# Fitting two helices to a greasy strand face on a pyocin knob domain

The target is a pyocin knob domain-containing protein from *Phocaeicola coprophilus*, and the binder is a 63-residue minibinder that lays two helices across it. The site poses a familiar chemical problem. Its middle is a patch of β-strand rich in aliphatic and aromatic side chains, which rewards greasy contacts. Its rim carries serines, a glutamine and charged loop residues, which invite hydrogen bonds and salt bridges. A binder has to bury the first and get along with the second.

All structures and outcomes below come from computation; nothing here has been measured.

Target sequence: MGGLIGRVSSSNNGWVDKDLDFFHRYVITSDTDFNVITKPGMYNLYATKSTNNSPGYDYGLLVVFSSGGQILQIAADVLSQRYCLRTRRDNEVWTSWKGIALT

Starting binder sequence: SEEEKERLKMILRFLQIVKRMVEQLMEEAEEEEEDEEDEEQLEFLEEVNATLGKLIKKVKEKQ

Structure prediction before any mutation:
């Protein structure tokens, strides 16, 4: 009974046809929870300062990597030029956001 | 298009910053390797760093 996945299986493998499809994913707004953003890709942040589990950045970018049940979120605030990241392991507990100073 | 070129430049700059952040995390993890969780995280970071290198290469090829 797995036929639905086989019929509508996503071919979002557009790297050859749309070259940087990884970077054209989603817009995250105030109604989203950062804890559920687990699909690898790059996301635009719009008005997300108070979004659930937000690093406190209002406008910027978020990039997500995932492998082997581990997830890395890296956020950039374009207004303040600050960066932070956090990780989640298989057991669904996110680390705190860790700010990184690039000097 | 000029808009596409500007977007690629912004993406490239951001990816390079992210790669530096990941490399810094890898250096910190190598200095504090004390248990199996640290080893698993370092392996994950190495995979992320390799992926970033591939993405940067693809962006440069489009410029």
């Amino acid at each position: 009974m797995g036929g639905l996945i086989g019929r509508v299986s996503s071919s979002n493998n557009g790297w050859v046809d749309k070259d940087l499809d990884f970077f054209h994913r989603y817009v995250i707004t105030s109604d989203t929870d950062f804890n559920v953003i687990t699909k690898p890709g790059m996301y635009n942040l719009y008005a997300t300062k108070s979004t659930n589990n937000s690093p406190g950045y209002d406008y910027g970018l978020l990039v997500v990597f995932s492998s082997g049940g581990q997830i890395l979120q890296i956020a950039a605030d374009v207004l303040s030029q600050r960066y932070c990241l956090r990780t989640r392991r298989d057991n669904e507990v996110w680390t705190s956001w860790k700010g990184i100073a690039l000097t | 298009s000029e808009e596409e070129k500007e977007r690629l430049k912004m993406i490239l700059r951001f990816l390079q910053i992210v790669k530096r952040m990941v490399e810094q995390l890898m250096e910190e993890a190598e200095e504090e390797e004390e248990d199996e969780e640290d080893e698993e995280q370092l392996e994950f970071l190495e995979e992320v760093n390799a992926t970033l290198g591939k993405l940067i290469k693809k962006v440069k090829e489009k410029q």

On the target, the greasy patch includes Met42, Leu61, Val63, Phe65, Leu72, Ile74, Tyr83 and Leu85, with Phe22 and Phe23 on a nearby helix. Arg89, Asp90 and Lys98 sit in loops at the edge. In the starting model, the binder's helix 1 covers much of the patch with Phe14, Val18, Met21 and Leu25, while helix 2 brings Phe44, Val48, Leu52 and Leu55. Each mutant below is compared with the incumbent, the best design so far.

## p.Lys62Arg

Against the target, p.Lys62Arg makes for a predicted binder that is essentially unchanged, so the incumbent stays. Residue 62 is next to last in the binder, at the far end of helix 2. As lysine it lies against the target's Asp19 and forms a salt bridge with it. The arginine loses that pairing and only grazes the target's Leu20. Elsewhere, the backbone of the binder's Glu37 picks up a hydrogen bond to the target's Arg89. The level result suggests that the salt bridge at this outer end was contributing little.

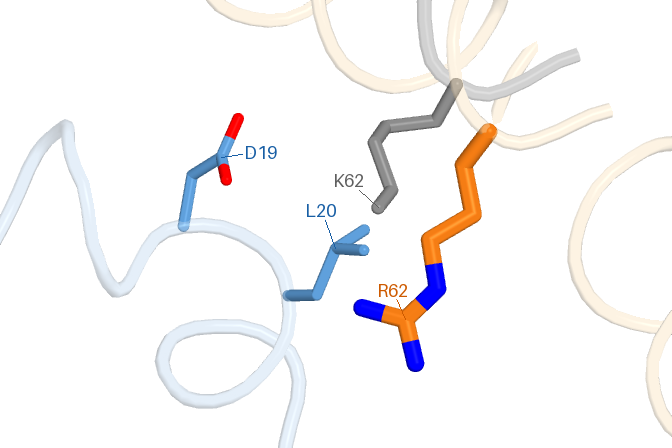
Close-up of p.Lys62Arg, with the old side chain in gray, the new one in orange and the target's Asp19 and Leu20 in blue. Each close-up shows one of several predicted models, with close polar atoms joined by dashes; only those that persist from model to model count as bonds in the text.

## p.Leu52Phe

On this prediction, p.Leu52Phe would make binding weaker, and the starting design remains the incumbent. Leu52 sits in helix 2 and rests on the target's Phe65. With phenylalanine there, the model no longer settles on a placement it can trust, so there are no new contacts to read. Both side chains are greasy, so polarity is not the issue; the bulkier ring may simply be too large for the space.

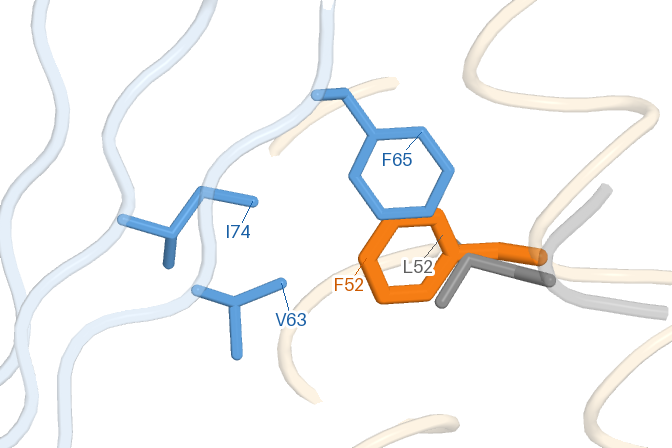
Close-up of p.Leu52Phe near the target's Val63, Phe65 and Ile74.

## p.Arg7Tyr

With p.Arg7Tyr in place, predicted binding stays level, and the mutation is not carried forward. Arg7 lies near the start of helix 1 and has no lasting contact with the target. The tyrosine does find some, resting on the target's Trp15 and Arg25. New contacts would usually be welcome, yet these bring no predicted gain, perhaps because they lie away from the main greasy patch.

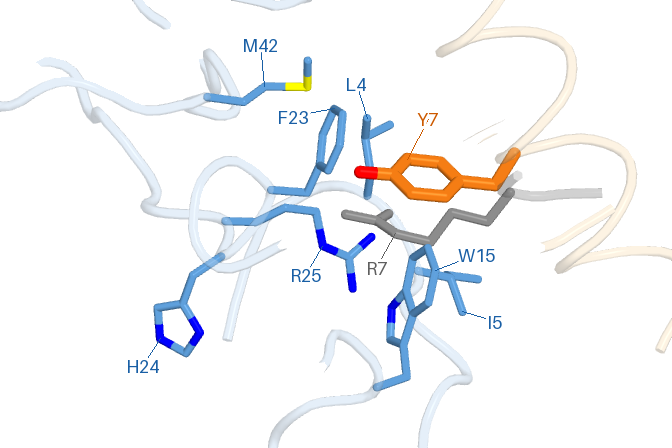
Close-up of p.Arg7Tyr, with the target's Trp15, Phe23, His24 and Arg25 among the residues drawn.

## p.Phe44Met

p.Phe44Met, applied to this binder, yields a looser predicted binder of the target, so Phe44 stays. This residue has one of the broadest footprints in helix 2: its ring touches the target's Phe65, Ser66, Ser67, Gln70, Ile71 and Leu72. Methionine keeps only Gln70 and Leu72. The binder's Lys62 gains a contact with the target's Leu20, which evidently does not make up the difference. Methionine is greasy too, but it lacks the flat aromatic ring that probably lets phenylalanine cover so many neighbors at once.

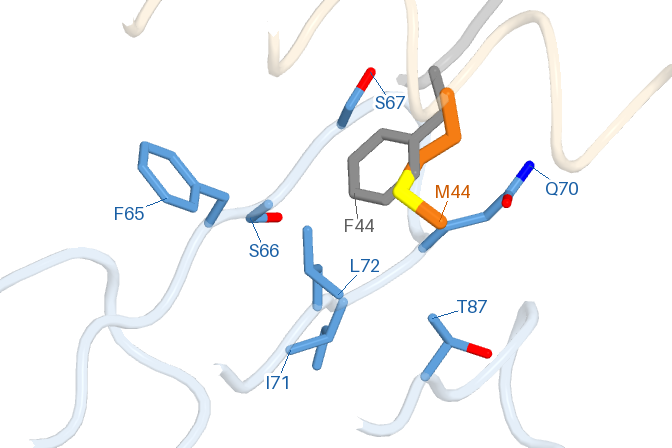
Close-up of p.Phe44Met over the target's Phe65, Ser66, Ser67, Gln70, Ile71 and Leu72.

## p.Glu47Lys

Against the target, p.Glu47Lys makes for a predicted binder on a par with the incumbent, which keeps its place. Glu47, one helical turn from Val48's neighbors on helix 2, forms a hydrogen bond to the target's Ser67. Lysine reverses the charge and gives up that bond, leaving only a glancing touch on the same serine. Since Ser67 is uncharged, the reversal creates no clash of charges with it, and the lone hydrogen bond seems to have been worth little.

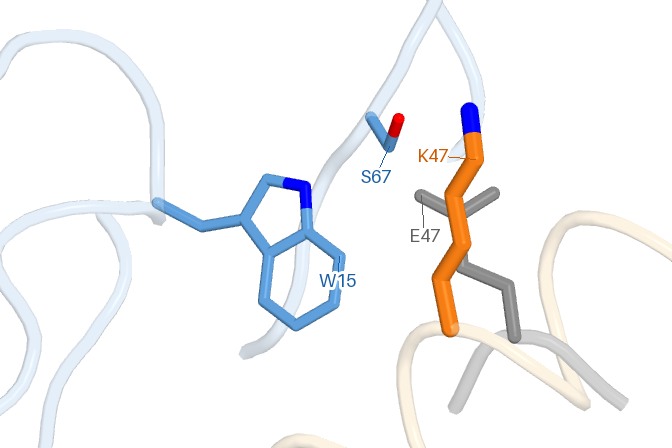
Close-up of p.Glu47Lys beside the target's Trp15 and Ser67.

## p.Leu25Asp

On this prediction, p.Leu25Asp would make binding far weaker, and the mutation is dropped. Leu25 is in the second half of helix 1, where it lies against the target's Leu85. Once it becomes aspartate, the model offers no reliable placement for the side chain, so the lost contact has no visible replacement. The likely reason is polarity: a charged group is a poor partner for a leucine.

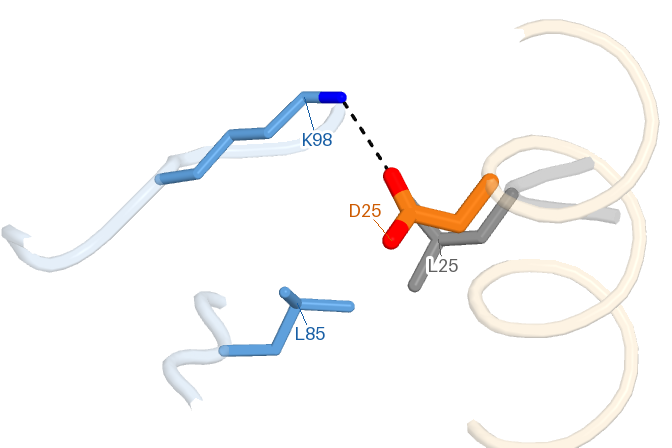
Close-up of p.Leu25Asp near the target's Leu85 and Lys98.

## p.Arg7Lys

With p.Arg7Lys in place, predicted binding holds level, and the incumbent is again retained. This is the same position near the start of helix 1 that was tried as tyrosine. Neither the arginine nor the lysine makes a lasting contact with the target, and both are positively charged. With so little changed at the interface, a flat result is what one would expect.

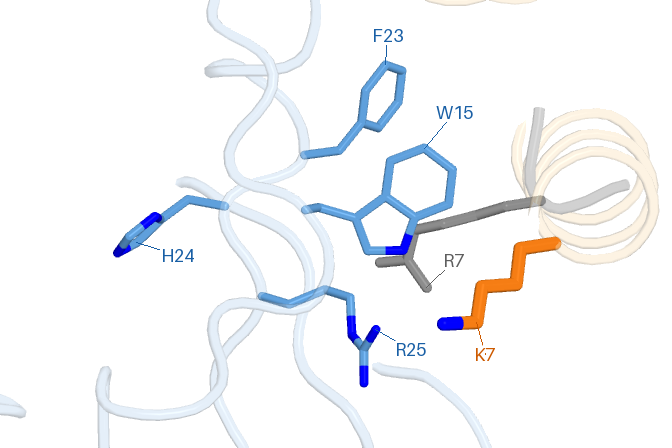
Close-up of p.Arg7Lys, with the target's Trp15, Phe23, His24 and Arg25 drawn.

## p.Leu55Asp

p.Leu55Asp, applied to this binder, yields a looser predicted binder of the target, and Leu55 is kept. In helix 2, Leu55 nestles against two target phenylalanines, Phe22 and Phe23. Aspartate leaves both and turns instead to the target's Gly14 and Val16, while its side chain hydrogen-bonds to the backbone of Trp15. The binder's Lys62 also gains a contact with the target's Leu20. So the mutant is not short of contacts, but trading greasy burial for a polar one looks like a bad bargain here.

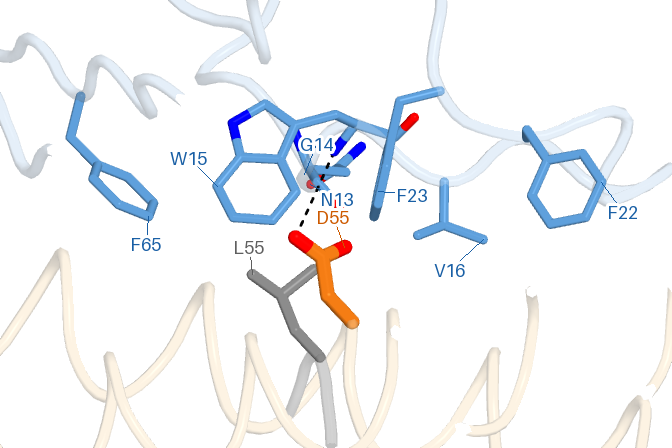
Close-up of p.Leu55Asp among target residues that include Gly14, Trp15, Val16, Phe22 and Phe23.

## p.Leu15Gln

Against the target, p.Leu15Gln makes for a worse predicted binder, so the incumbent stands. Leu15, in helix 1, lies against the target's Phe23. Glutamine has no lasting contact with the target at all. The effect spreads to helix 2, where Leu55 also lets go of Phe23, although Thr51 picks up the target's Trp15. Glutamine is about as long as leucine but polar, which probably makes it a weaker match for an aromatic ring.

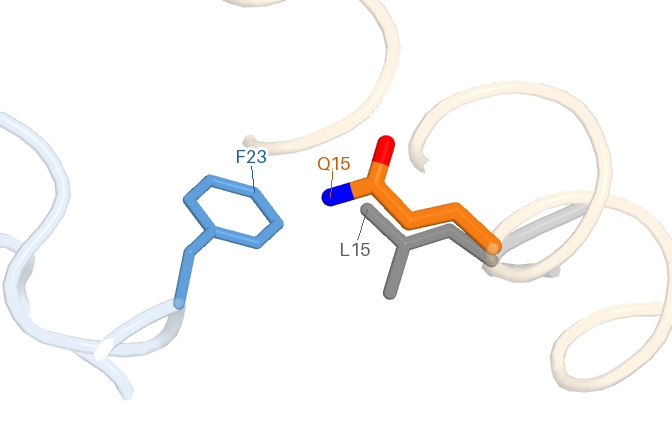
Close-up of p.Leu15Gln beside the target's Phe23.

## p.Val48Phe

On this prediction, p.Val48Phe would make binding far weaker, and it is not carried forward. Val48 sits in helix 2 between Phe44 and Leu52 and touches the target's Phe65 and Leu72. The phenylalanine has no dependable position in the model, so its contacts cannot be compared. Greasiness is preserved while size grows a good deal, which points to a lack of room at this spot.

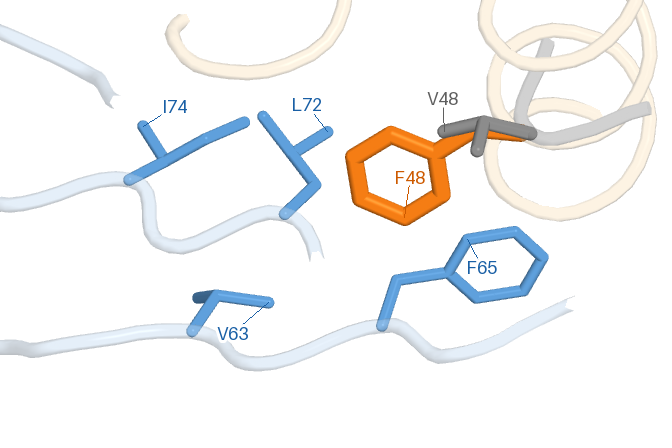
Close-up of p.Val48Phe near the target's Val63, Phe65, Leu72 and Ile74.

## p.Leu15Glu

With p.Leu15Glu in place, predicted binding falls, and leucine remains at position 15. The glutamate gives up Phe23 and makes only slight contact with the target's Phe22. The whole binder also shifts on the surface. Ile11 gains Phe22, Val18 gains Phe65, and the side chain of Gln24 hydrogen-bonds to the backbone of the target's Ala101. In exchange, Phe14 loses Ala76, Ile17 loses Leu102 and Phe44 loses Ser66. As with glutamine at this position, a polar side chain appears ill suited to the phenylalanines beneath it.

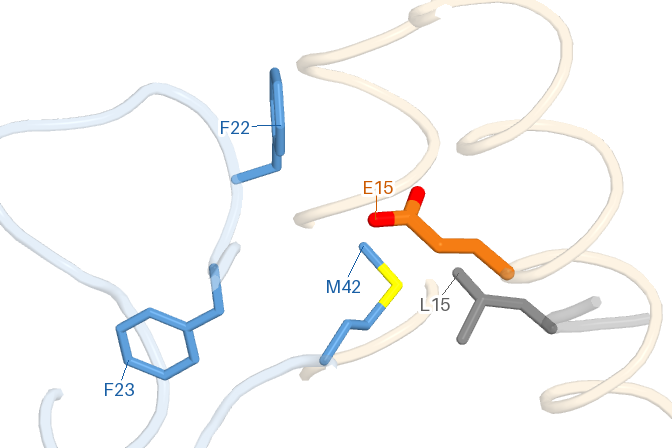
Close-up of p.Leu15Glu with the target's Phe22, Phe23 and Met42.

## p.Glu28Asp

p.Glu28Asp, applied to this binder, yields a predicted binder equivalent to the incumbent, which is left as it was. Glu28 lies late in helix 1 and forms a salt bridge with the target's Lys98. Aspartate carries the same charge on a shorter side chain, and it makes no lasting contact with the target. The salt bridge therefore looks like an accessory at this edge rather than a support.

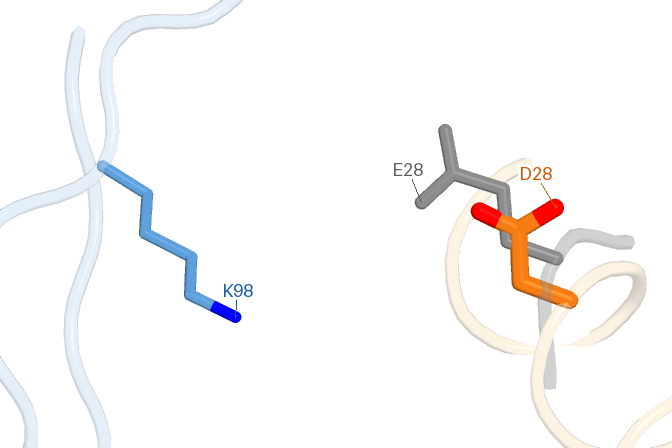
Close-up of p.Glu28Asp beside the target's Lys98.

## p.Leu25Phe

Against the target, p.Leu25Phe makes for a far better predicted binder, and it becomes the new incumbent. This is the helix 1 position tried earlier as aspartate. Leucine touches only the target's Leu85; phenylalanine keeps that contact and adds Thr87 and Lys98. The probable reason is that a larger, still greasy side chain covers more of the surface here, which also fits the poor showing of charged aspartate.

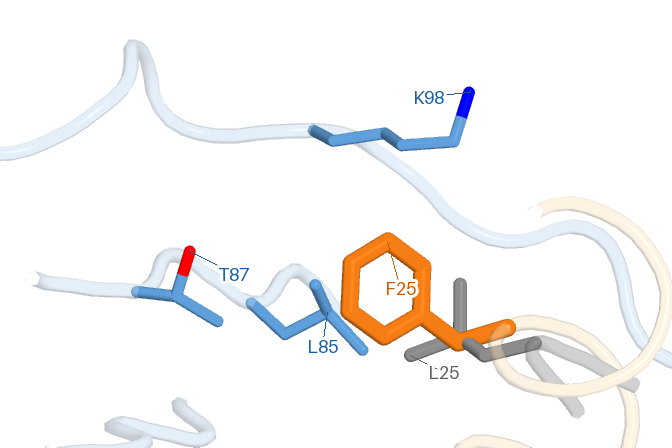
Close-up of p.Leu25Phe over the target's Leu85, Thr87 and Lys98.

## p.Phe14Trp

On this prediction, p.Phe14Trp would make binding no different from that of the new incumbent, which carries p.Leu25Phe and stays in place. Phe14, in the first half of helix 1, touches the target's Met42, Leu61 and Val63. Tryptophan keeps Leu61, loses the other two, and gains Ala76 and Val78. Around it, the binder's Val18 lets go of Val63 and Leu55 lets go of Phe22. Both residues are large and aromatic, so the gains and losses may roughly cancel.

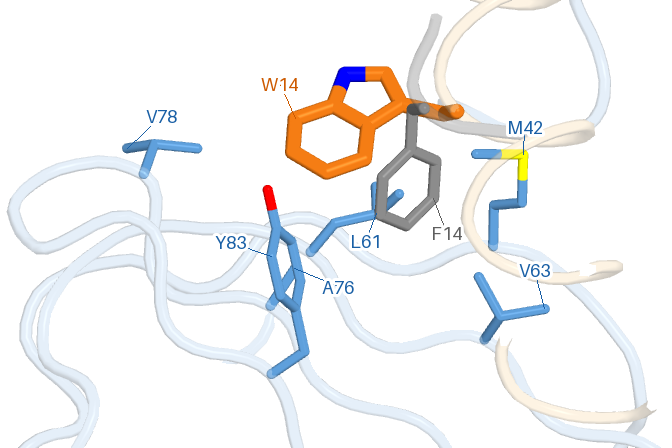
Close-up of p.Phe14Trp among the target's Met42, Leu61, Val63, Ala76, Val78 and Tyr83.

## p.Val48Leu

With p.Val48Leu in place, predicted binding falls sharply, and the incumbent keeps its valine. That valine rests on the target's Phe65 and Leu72. Leucine is only one carbon larger, yet the model again cannot place the new side chain with any assurance. Taken with the phenylalanine mutant, this strengthens the inference that the space is tight, though without a trustworthy model the clash itself cannot be seen.

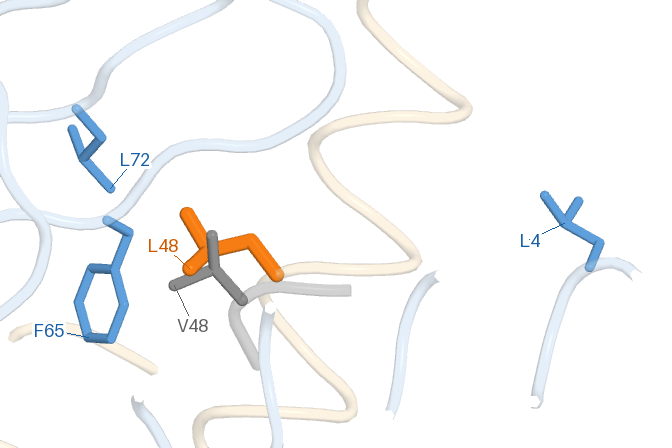
Close-up of p.Val48Leu with the target's Leu4, Phe65 and Leu72.

## p.Glu37Lys

p.Glu37Lys, applied to this binder, yields a predicted binder equivalent to the incumbent, so it is not adopted. Glu37, near the start of helix 2, forms a salt bridge with the target's Arg89 but also sits close to the target's Glu92, a like charge. Lysine has no lasting contact with the target. Nearby, the binder's Glu40 takes over the salt bridge with Arg89 and is no longer crowded by the target's Asp90, while Gln41 loses its hydrogen bonds to Thr87 and Arg89. That a neighbor can step in as Arg89's partner may be why the change costs nothing.

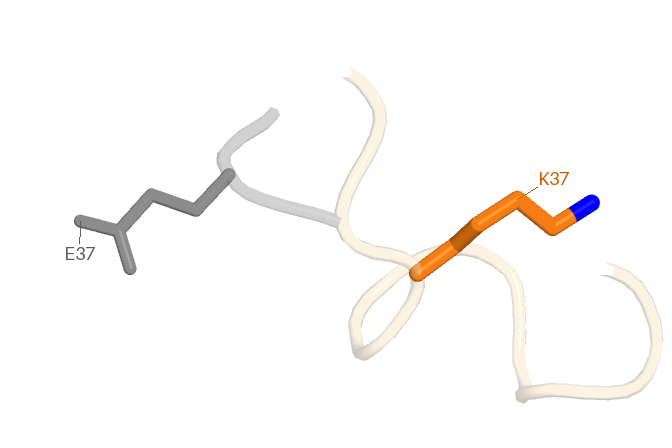
Close-up of p.Glu37Lys, with the old binder laid onto the new pose and no target residue close enough to be drawn.

## p.Val18Ala

Against the target, p.Val18Ala makes for a better predicted binder, and it joins p.Leu25Phe in the incumbent. Val18 is in the middle of helix 1 and touches the target's Val63 and Ile74. Alanine keeps only Ile74, but its neighbors gain: Phe14 reaches Leu62 and Ile74, and Leu15 reaches Met42. There are losses too, as Met21 leaves Leu102 and Phe25 leaves Lys98. A smaller side chain here may let the larger ones around it settle closer to the target.

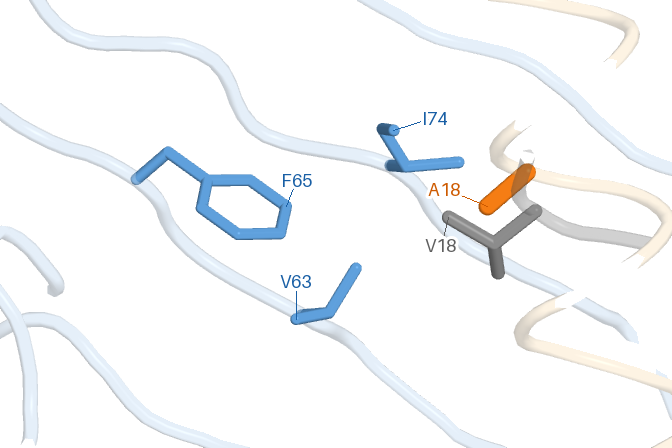
Close-up of p.Val18Ala near the target's Val63, Phe65 and Ile74.

## The best design

The best design is p.Val18Ala + p.Leu25Phe, predicted to bind far better than the starting binder. Its modelled interface is a confident one. Phe14 now touches seven target residues, from Met42 to Tyr83, and Phe25 rests on Leu85 and Thr87.

Final binder sequence: SEEEKERLKMILRFLQIAKRMVEQFMEEAEEEEEDEEDEEQLEFLEEVNATLGKLIKKVKEKQ

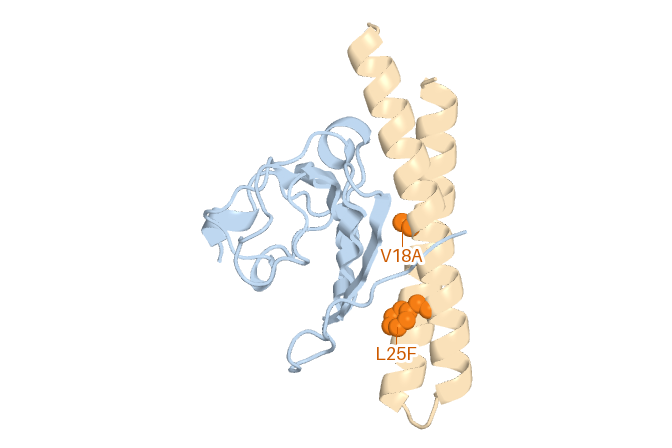
The whole final complex, with the target in pale blue, the binder in pale orange and the side chains that differ from the start as orange spheres.

## What this target wants from a binder

The predictions favor a greasy core whose side chains are matched in size to their places. On helix 1, position 25 wants a large aromatic: phenylalanine is far ahead of leucine, and aspartate is far behind. Position 14 does equally well with phenylalanine or tryptophan. Position 18 favors alanine over valine, though that was tested only with Phe25 already present. Position 15 should stay leucine, since glutamine and glutamate both lose ground.

On helix 2, position 44 favors phenylalanine over methionine, to cover the stretch from Phe65 to Leu72. Position 48 wants valine and nothing bulkier, and position 52 prefers leucine to phenylalanine. Position 55 should remain greasy, against the target's phenylalanines.

The rim is more forgiving. Changes at positions 7, 28, 37, 47 and 62 leave predicted binding about level, even when a salt bridge or hydrogen bond disappears. Those contacts may still help in combination, which was not tested, but the predictions give little reason to build a design around any one of them. What they advise against is polar or charged side chains facing the greasy patch, and extra bulk where helix 2 already fits closely. More contacts are not always better, either: Tyr7 gained some for no predicted benefit, while Ala18 gave one up and came out ahead.